# Designing a minibinder against the putative monooxygenase ydhR

A protein surface that mixes hydrophobic side chains with charged ones poses a chemical problem: a binder must bury the former without stranding the latter away from water. Our example is a site of helices, loops and strands on the putative monooxygenase ydhR from Pseudonocardia.

The target sequence, possibly a single domain, is: MAAMQTFVITFRLHDMTDDGYRALRDELAPAFAELPGLLATVWLADAATGTFGGVHLFTDTGAADAFAESRLFRTVVLCPHLADLRVQRFTVDETTTRRTQPGIRIVPTGAITLWPTAGTRSG

The starting binder, 84 residues long, is: GDEKLPEKFGIDEKIFDIMDKVLKHAESENFGEIMEELVKKVDEDNIEKFIAFVKKLINIEYYSDTQISQLKKFLEKLEEKKKQ

Structure prediction before any mutation:
Amino acid sequence: MAAMQTFVITFRLHDMTDDGYRALRDELAPAFAELPGLLATVWLADAATGTFGGVHLFTDTGAADAFAESRLFRTVVLCPHLADLRVQRFTVDETTTRRTQPGIRIVPTGAITLWPTAGTRSG
Amino acid sequence: GDEKLPEKFGIDEKIFDIMDKVLKHAESENFGEIMEELVKKVDEDNIEKFIAFVKKLINIEYYSDTQISQLKKFLEKLEEKKKQ
Repeated sequence: MAAMQTFVITFRLHDMTDDGYRALRDELAPAFAELPGLLATVWLADAATGTFGGVHLFTDTGAADAFAESRLFRTVVLCPHLADLRVQRFTVDETTTRRTQPGIRIVPTGAITLWPTAGTRSG
Repeated sequence: GDEKLPEKFGIDEKIFDIMDKVLKHAESENFGEIMEELVKKVDEDNIEKFIAFVKKLINIEYYSDTQISQLKKFLEKLEEKKKQ
């Protein structure tokens, strides 16, 4: 079984304003959205430490491998404005993850649907 | 669509192409020959930028021991070229 994979990428900013980073995210988001097999990205921010990043969920090892070889990934790791960059890759425990997603549903086709609120879902 | 992405992130396309090839071929048996060709393509005006990129890649702690070893060898060649 090809398992779902996730990348956790974190970094601090170097020589870049808050507006500059916002512009950077505006370029990154559509590029990630176009990745084959990307199921979701959760964008991270920690104002206290100035740390930012993303958690990027892929449908299988093939999609994750392709991302790691992509121009997008290379751009991120080579960007001079992303300091203290860390990249970690994990296999997803899909059973436990599915049991803990009350507001997000990942379907077998790779599509992600937002779970309705408890009231709307029971309706 | 992604072809202009490195430039938007402040990465010269020539630099991007060379660093991408370093990473793609780092585990190849013939990387020593590939490395020699890539070092020749590094303009003297860009040597410092390449050194900074290679050091960054080493410090990420994501790449394999083999990839890191080859990045360190590439760094040595860049430092040698810088002195010339």

All structures, and all verdicts on binding, are computed rather than measured. Each candidate edits the incumbent, the best design so far, and is compared with it. Edited positions always belong to the binder.

## 1. p.Asp2Leu/p.Asp20Asn

Asp2, in the opening loop, hydrogen-bonds through its backbone to target Arg71. Asp20, in helix 2, forms a salt bridge with target Arg74.

The variant's predicted grip loosens. Leu2 keeps the backbone bond and adds contact with target Ala31, but Asn20 offers Arg74 only a neutral hydrogen bond. The lost charge pairing is a plausible cause.

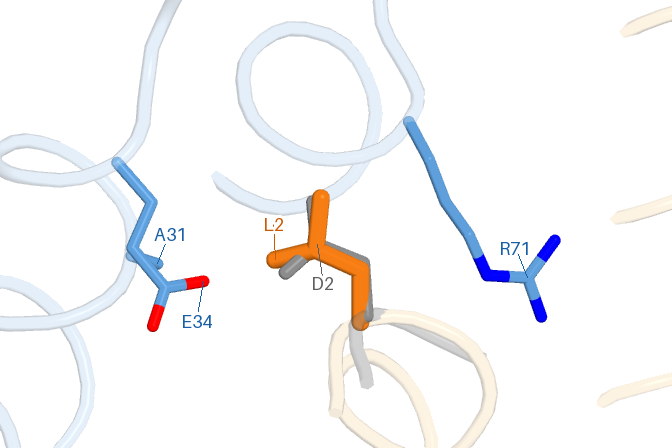
The p.Asp2Leu edit near target Ala31, Glu34 and Arg71, with the old side chain gray, the new one orange and target residues blue. The close-ups each come from a single predicted structure, whose polar contacts are dashed; the text counts only contacts that most of the models share.

## 2. p.Phe9Asn/p.Asp20Trp

Phe9, in helix 1, nestles among target Leu24, Glu27, Leu28, Thr75 and Cys79. Asp20 pairs with target Arg74.

With these edits, predicted binding is greatly reduced. Asn9 finds no stable partner, and Trp20 lies against target Glu69 and Arg74 without a salt bridge. Giving up both hydrophobic burial and charge pairing probably explains the drop.

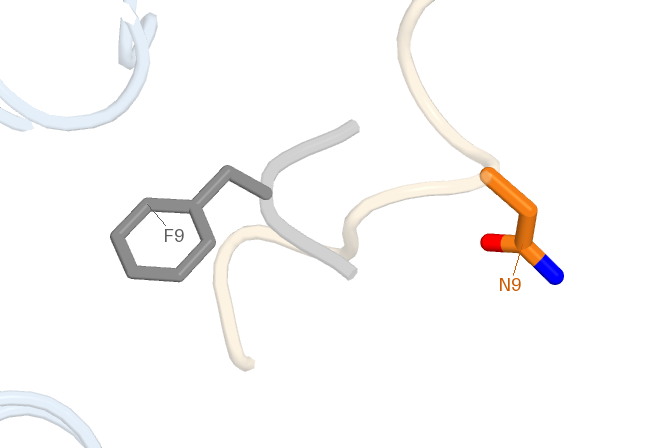
The p.Phe9Asn edit, with the old binder laid onto the new pose and no target residue close enough to draw.

## 3. p.Lys8Leu/p.Tyr63Ser

Lys8, in helix 1, forms a salt bridge with target Glu27. Tyr63, in a loop, grazes target Phe73, Arg74 and Val77.

According to the prediction, the binder becomes worse at holding the target. Leu8 still touches Glu27 but cannot complement its charge, and Ser63 makes no lasting contact. Either loss could matter.

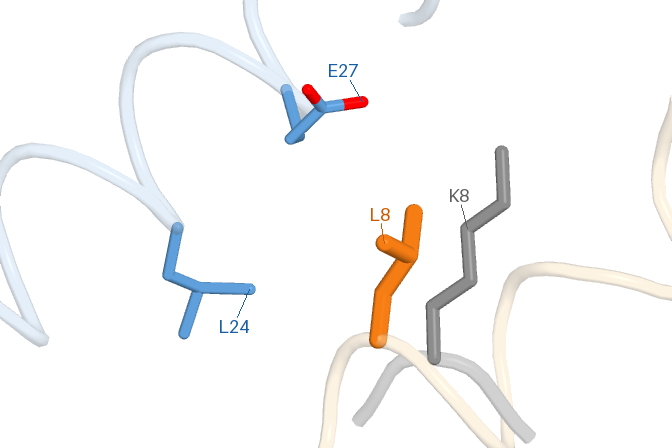
The p.Lys8Leu edit beside target Leu24 and Glu27.

## 4. p.Leu23Thr/p.Tyr63Val

Leu23, in helix 2, rests against target Arg74, while Tyr63 sits at the fringe of the interface.

The modelled variant engages the target far less strongly than the incumbent does. Thr23 keeps touching Arg74 and adds a hydrogen bond, while Val63 has no steady partner. Binder Pro6 and Leu57 also lose packing, but the contacts do not clearly explain so large a decline.

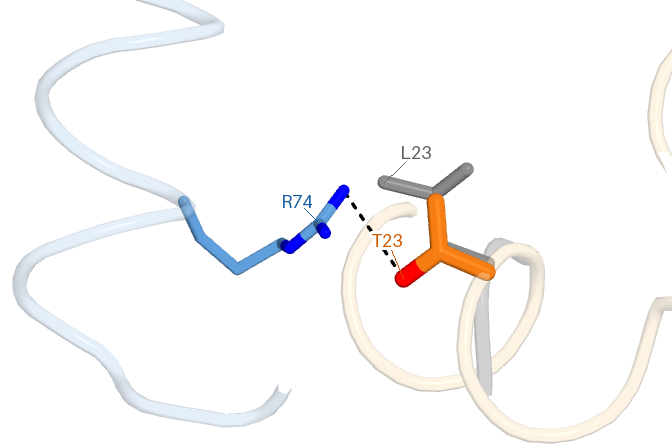
The p.Leu23Thr edit beside target Arg74.

## 5. p.Glu13Tyr/p.Leu23Tyr

Glu13, in helix 2, forms a salt bridge with target Arg71, and Leu23 leans on target Arg74.

The model expects binding to fall sharply. It cannot place the binder reliably, so there are no new contacts to read. Removing an acid and adding bulky rings may disrupt this helix's fit against the arginines.

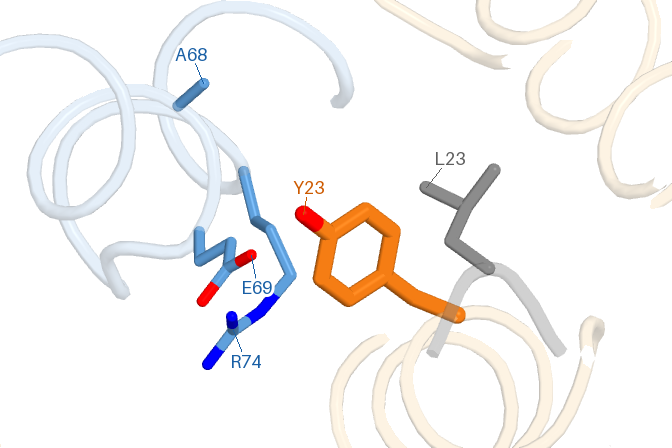
The p.Leu23Tyr edit with target Ala68, Glu69 and Arg74.

## 6. p.Met19Pro/p.Tyr63Lys

Met19, within helix 2, contacts target Leu78. Tyr63 lightly brushes target Phe73, Arg74 and Val77.

The predicted grip loosens drastically, and again no trustworthy arrangement emerges. Proline lacks the amide hydrogen that a helix needs, and lysine may bring positive charge near Arg74. Both are reasonable suspects.

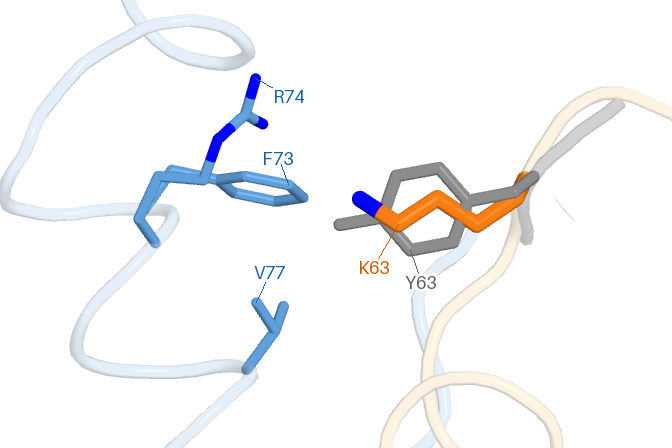
The p.Tyr63Lys edit laid onto the earlier design's pose, with target Phe73, Arg74 and Val77.

## 7. p.Glu3Arg/p.Leu23Lys

Glu3, in the opening loop, makes a backbone hydrogen bond to target Arg71. Leu23 contacts target Arg74.

With both edits applied, predicted binding is reduced. Arg3 loses its hold, Lys23 touches target Glu69 instead of Arg74, and the packing of helix 1 shifts. Added positive charge probably suits this arginine-bearing surface poorly.

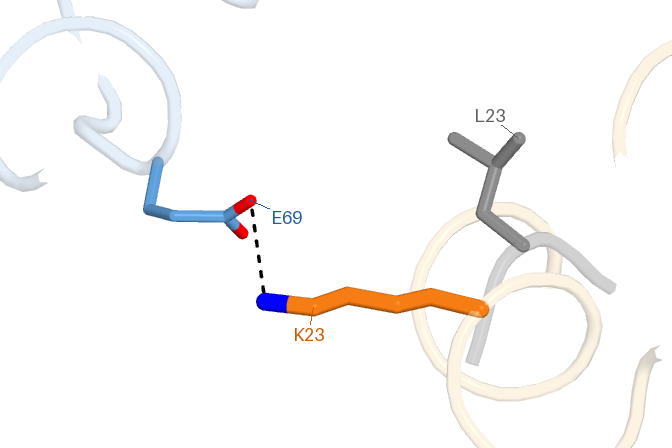
The p.Leu23Lys edit near target Glu69, with the old binder laid onto the new pose.

## 8. p.Leu57Ala

Leu57, in helix 4, presses against target Val77 and Leu78.

According to the prediction, this edit makes the binder better at holding the target, and the candidate becomes the incumbent. Ala57 only skims Val77, so no new contact explains the gain. Perhaps leucine crowds this spot. As a lone edit, it shows that removing packing can help.

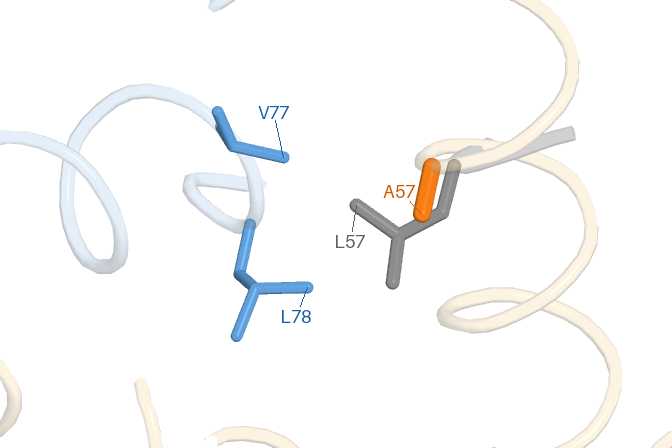
The p.Leu57Ala edit beside target Val77 and Leu78.

## 9. p.Ile60Ser/p.Glu61Gly

Ile60, in helix 4, packs against target Val77, Leu85 and Val87. Glu61, in the following loop, scarcely reaches target Arg86 and Val87.

The modelled variant engages the target more strongly than the incumbent does, and both edits carry forward. Ser60 makes a backbone-to-backbone hydrogen bond with Val87, while Gly61 stays peripheral. A smaller side chain and a flexible neighbor may together let the main chain approach the target's strand.

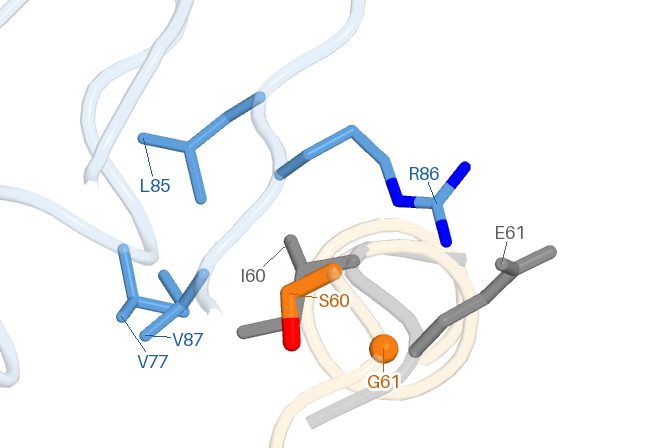
The p.Ile60Ser/p.Glu61Gly edits with target Val77, Leu85, Arg86 and Val87.

## 10. p.Lys24Asp/p.Gln70Asn

Lys24, in helix 2, makes glancing contact with target Glu69 and Arg74. Gln70, in helix 5, has no steady target partner.

The model expects binding to rise, and both edits join the incumbent. Asp24 forms a salt bridge with Arg74, while Asn70 remains unengaged. Turning likely repulsion into attraction is the natural explanation, although the edits are not tested separately.

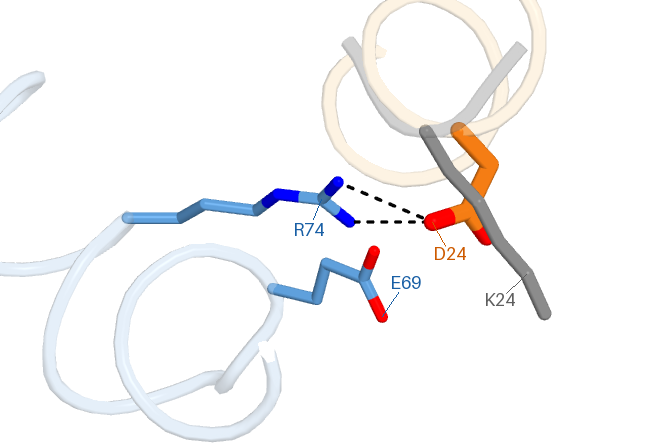
The p.Lys24Asp edit beside target Glu69 and Arg74.

## 11. p.Ala57Val/p.Ser60Leu

Ala57 just reaches target Val77 and Leu78, and Ser60 holds the backbone bond to target Val87.

The variant's predicted grip loosens. Val57 adds no real contact. Leu60 packs against target Val77, Leu85, Arg86 and Val87, but the backbone bond disappears. The extra bulk may hold helix 4 away from the strand.

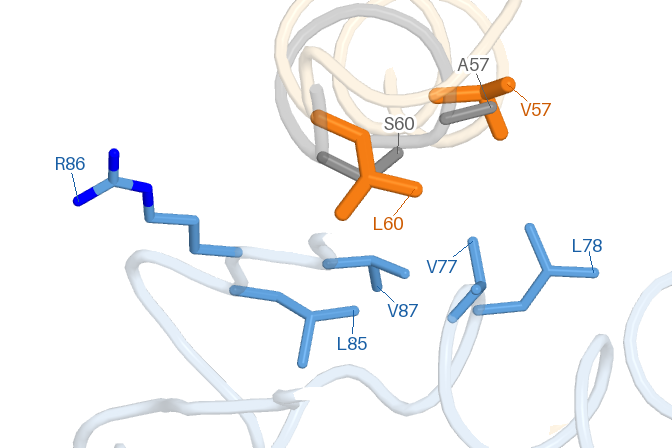
The p.Ala57Val/p.Ser60Leu edits with target Val77, Leu78, Leu85, Arg86 and Val87.

## 12. p.Glu3Met/p.Asp20Lys

Glu3 bonds through its backbone to target Arg71. Asp20 now holds target Arg74 by both a salt bridge and a backbone hydrogen bond.

With these edits, predicted binding is reduced. Met3 preserves its backbone bond. Lys20 bonds to the backbone of target Glu69 and lies against Arg71 and Arg74, so like charges replace a salt bridge, probably at a cost.

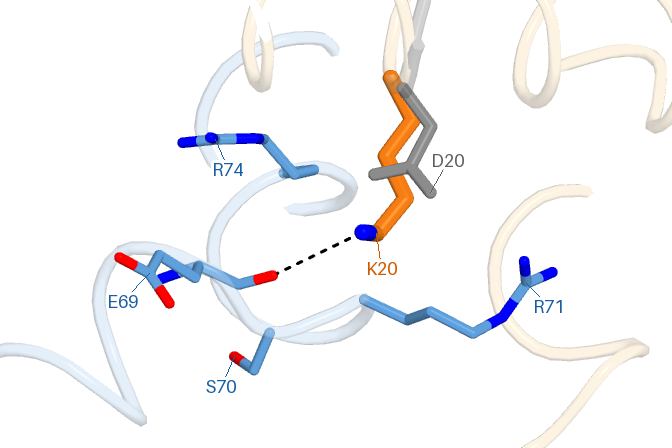
The p.Asp20Lys edit among target Glu69, Ser70, Arg71 and Arg74.

## 13. p.Leu23Phe/p.Lys56Met

Leu23 touches target Arg74. Lys56, in helix 4, hydrogen-bonds to the backbone of target Val77, Cys79 and Leu82, and packs against Leu78 and Cys79.

According to the prediction, the binder becomes much worse at holding the target. Phe23 contacts target Arg74 and Leu78, and Met56 contacts target Leu78 and Leu85. Methionine has no ammonium group to offer the carbonyls where the target's helix ends, which is the likeliest problem.

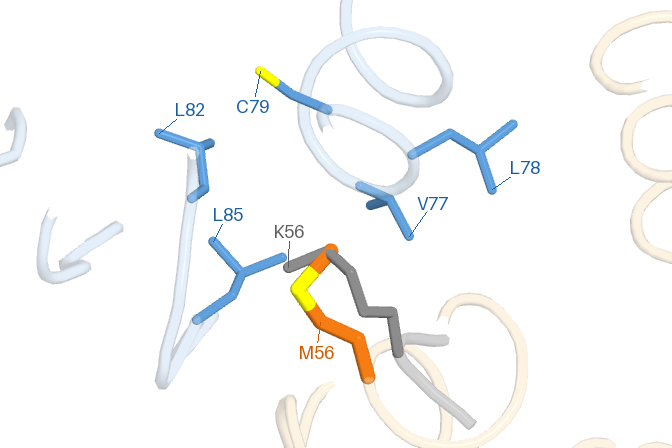
The p.Lys56Met edit with target Val77, Leu78, Cys79, Leu82 and Leu85.

## 14. p.Asp24Trp/p.Ser60Asp

Binder Asp24 pairs with target Arg74, and Ser60 bonds to the backbone of target Val87.

The modelled variant engages the target far less strongly than the incumbent does. Trp24 merely lies against Arg74, while Asp60 touches target Leu85 and bonds to the backbone of target Asp84 instead. The binder seems to shift once both polar anchors are gone.

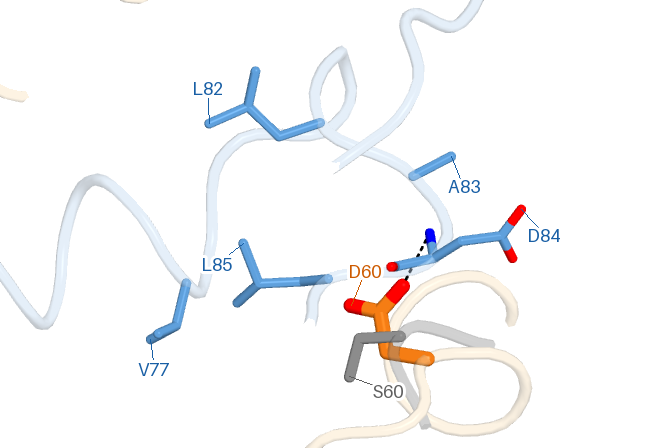
The p.Ser60Asp edit with target Val77 and Leu82 through Leu85, the old binder laid onto the new pose.

## 15. p.Asp24Gln/p.Ser60Gly

The same binder residues change: Asp24, partner of target Arg74, and Ser60, partner of target Val87.

The model expects binding to fall steeply. Gln24 hardly reaches Arg74, and Gly60 only brushes the strand, without the backbone bond. Smallness alone therefore seems insufficient at position 60, where glycine may make the helix too flexible.

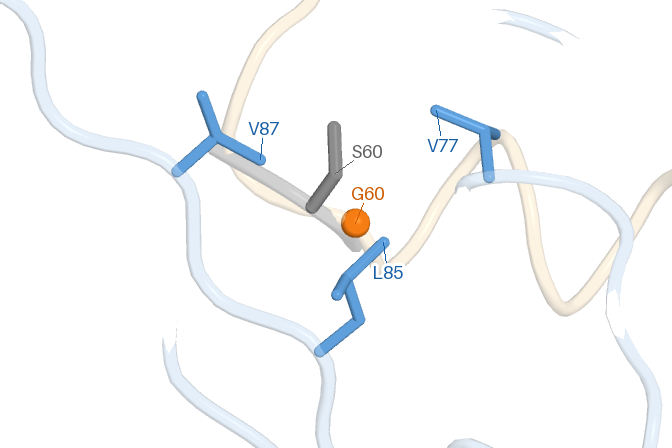
The p.Ser60Gly edit near target Val77, Leu85 and Val87.

## 16. p.Phe9Tyr/p.Leu23Met

Phe9 sits among target Leu24, Glu27, Leu28, Thr75 and Cys79, and Leu23 rests on target Arg74.

The predicted grip loosens. Met23 keeps its contact, and Tyr9 retains all its neighbors except Cys79. The added hydroxyl may fit this largely nonpolar pocket poorly.

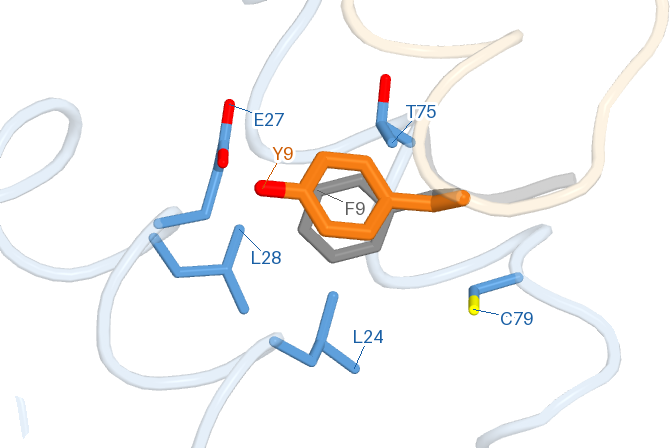
The p.Phe9Tyr edit among target Leu24, Glu27, Leu28, Thr75 and Cys79.

## 17. p.Phe9Val/p.Tyr62Pro

Phe9 occupies the same pocket. Tyr62, in a loop, contacts target Phe7, Ala68, Phe73, Val87 and Arg89, and hydrogen-bonds to Arg89.

With these edits, predicted binding is reduced. Val9 no longer reaches target Glu27 or Leu28, and Pro62 keeps only Phe73 and Val87. Both replacements probably cover too little surface.

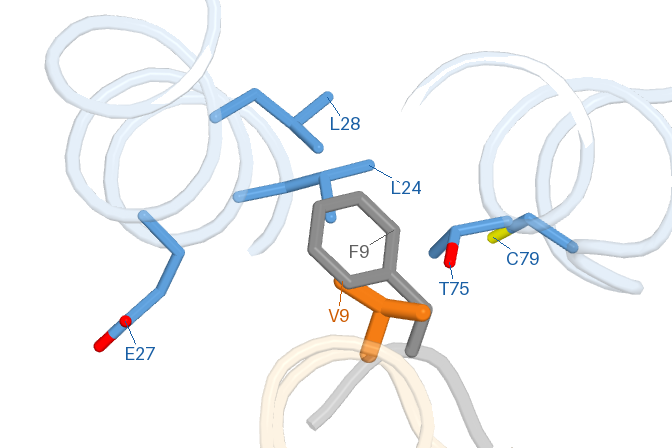
The p.Phe9Val edit among target Leu24, Glu27, Leu28, Thr75 and Cys79.

## What this target wants

The best design is candidate 10, carrying p.Lys24Asp/p.Leu57Ala/p.Ile60Ser/p.Glu61Gly/p.Gln70Asn. Its predicted binding is far better than the starting binder's, and its interface is modelled with confidence.

Its sequence is: GDEKLPEKFGIDEKIFDIMDKVLDHAESENFGEIMEELVKKVDEDNIEKFIAFVKKAINSGYYSDTQISNLKKFLEKLEEKKKQ

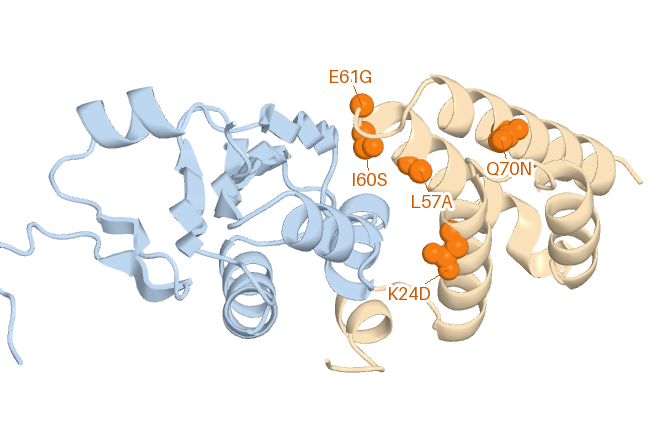
The final complex, with the target pale blue, the binder pale orange and side chains that differ from the start as orange spheres.

Because most edits come in pairs, preferences at single positions are largely inferences. The predictions favor aromatic anchors: binder Phe9 in the pocket by target Leu24 and Leu28, and binder Tyr62 against target Phe7, Phe73 and Val87. Binder Ile11, Phe16, Met19 and Phe53 supply a nonpolar surround for target Leu78.

They also favor matched charges. Binder Asp20 and Asp24 meet target Arg74, binder Asp17 meets target Arg71, and binder Lys8 meets target Glu27. Binder Lys56 provides a donor for the target's backbone carbonyls. Near target Val77 and Val87, the preferred combination is binder Ala57, Ser60 and Gly61, with a main-chain hydrogen bond in place of bulky packing.

The predictions argue against positive charge facing the target's arginines, proline within helix 2, larger side chains at binder positions 57 and 60, and glycine at 60. No candidate that replaces binder Phe9, Asp20 or Leu23 improves predicted binding, so these are best kept.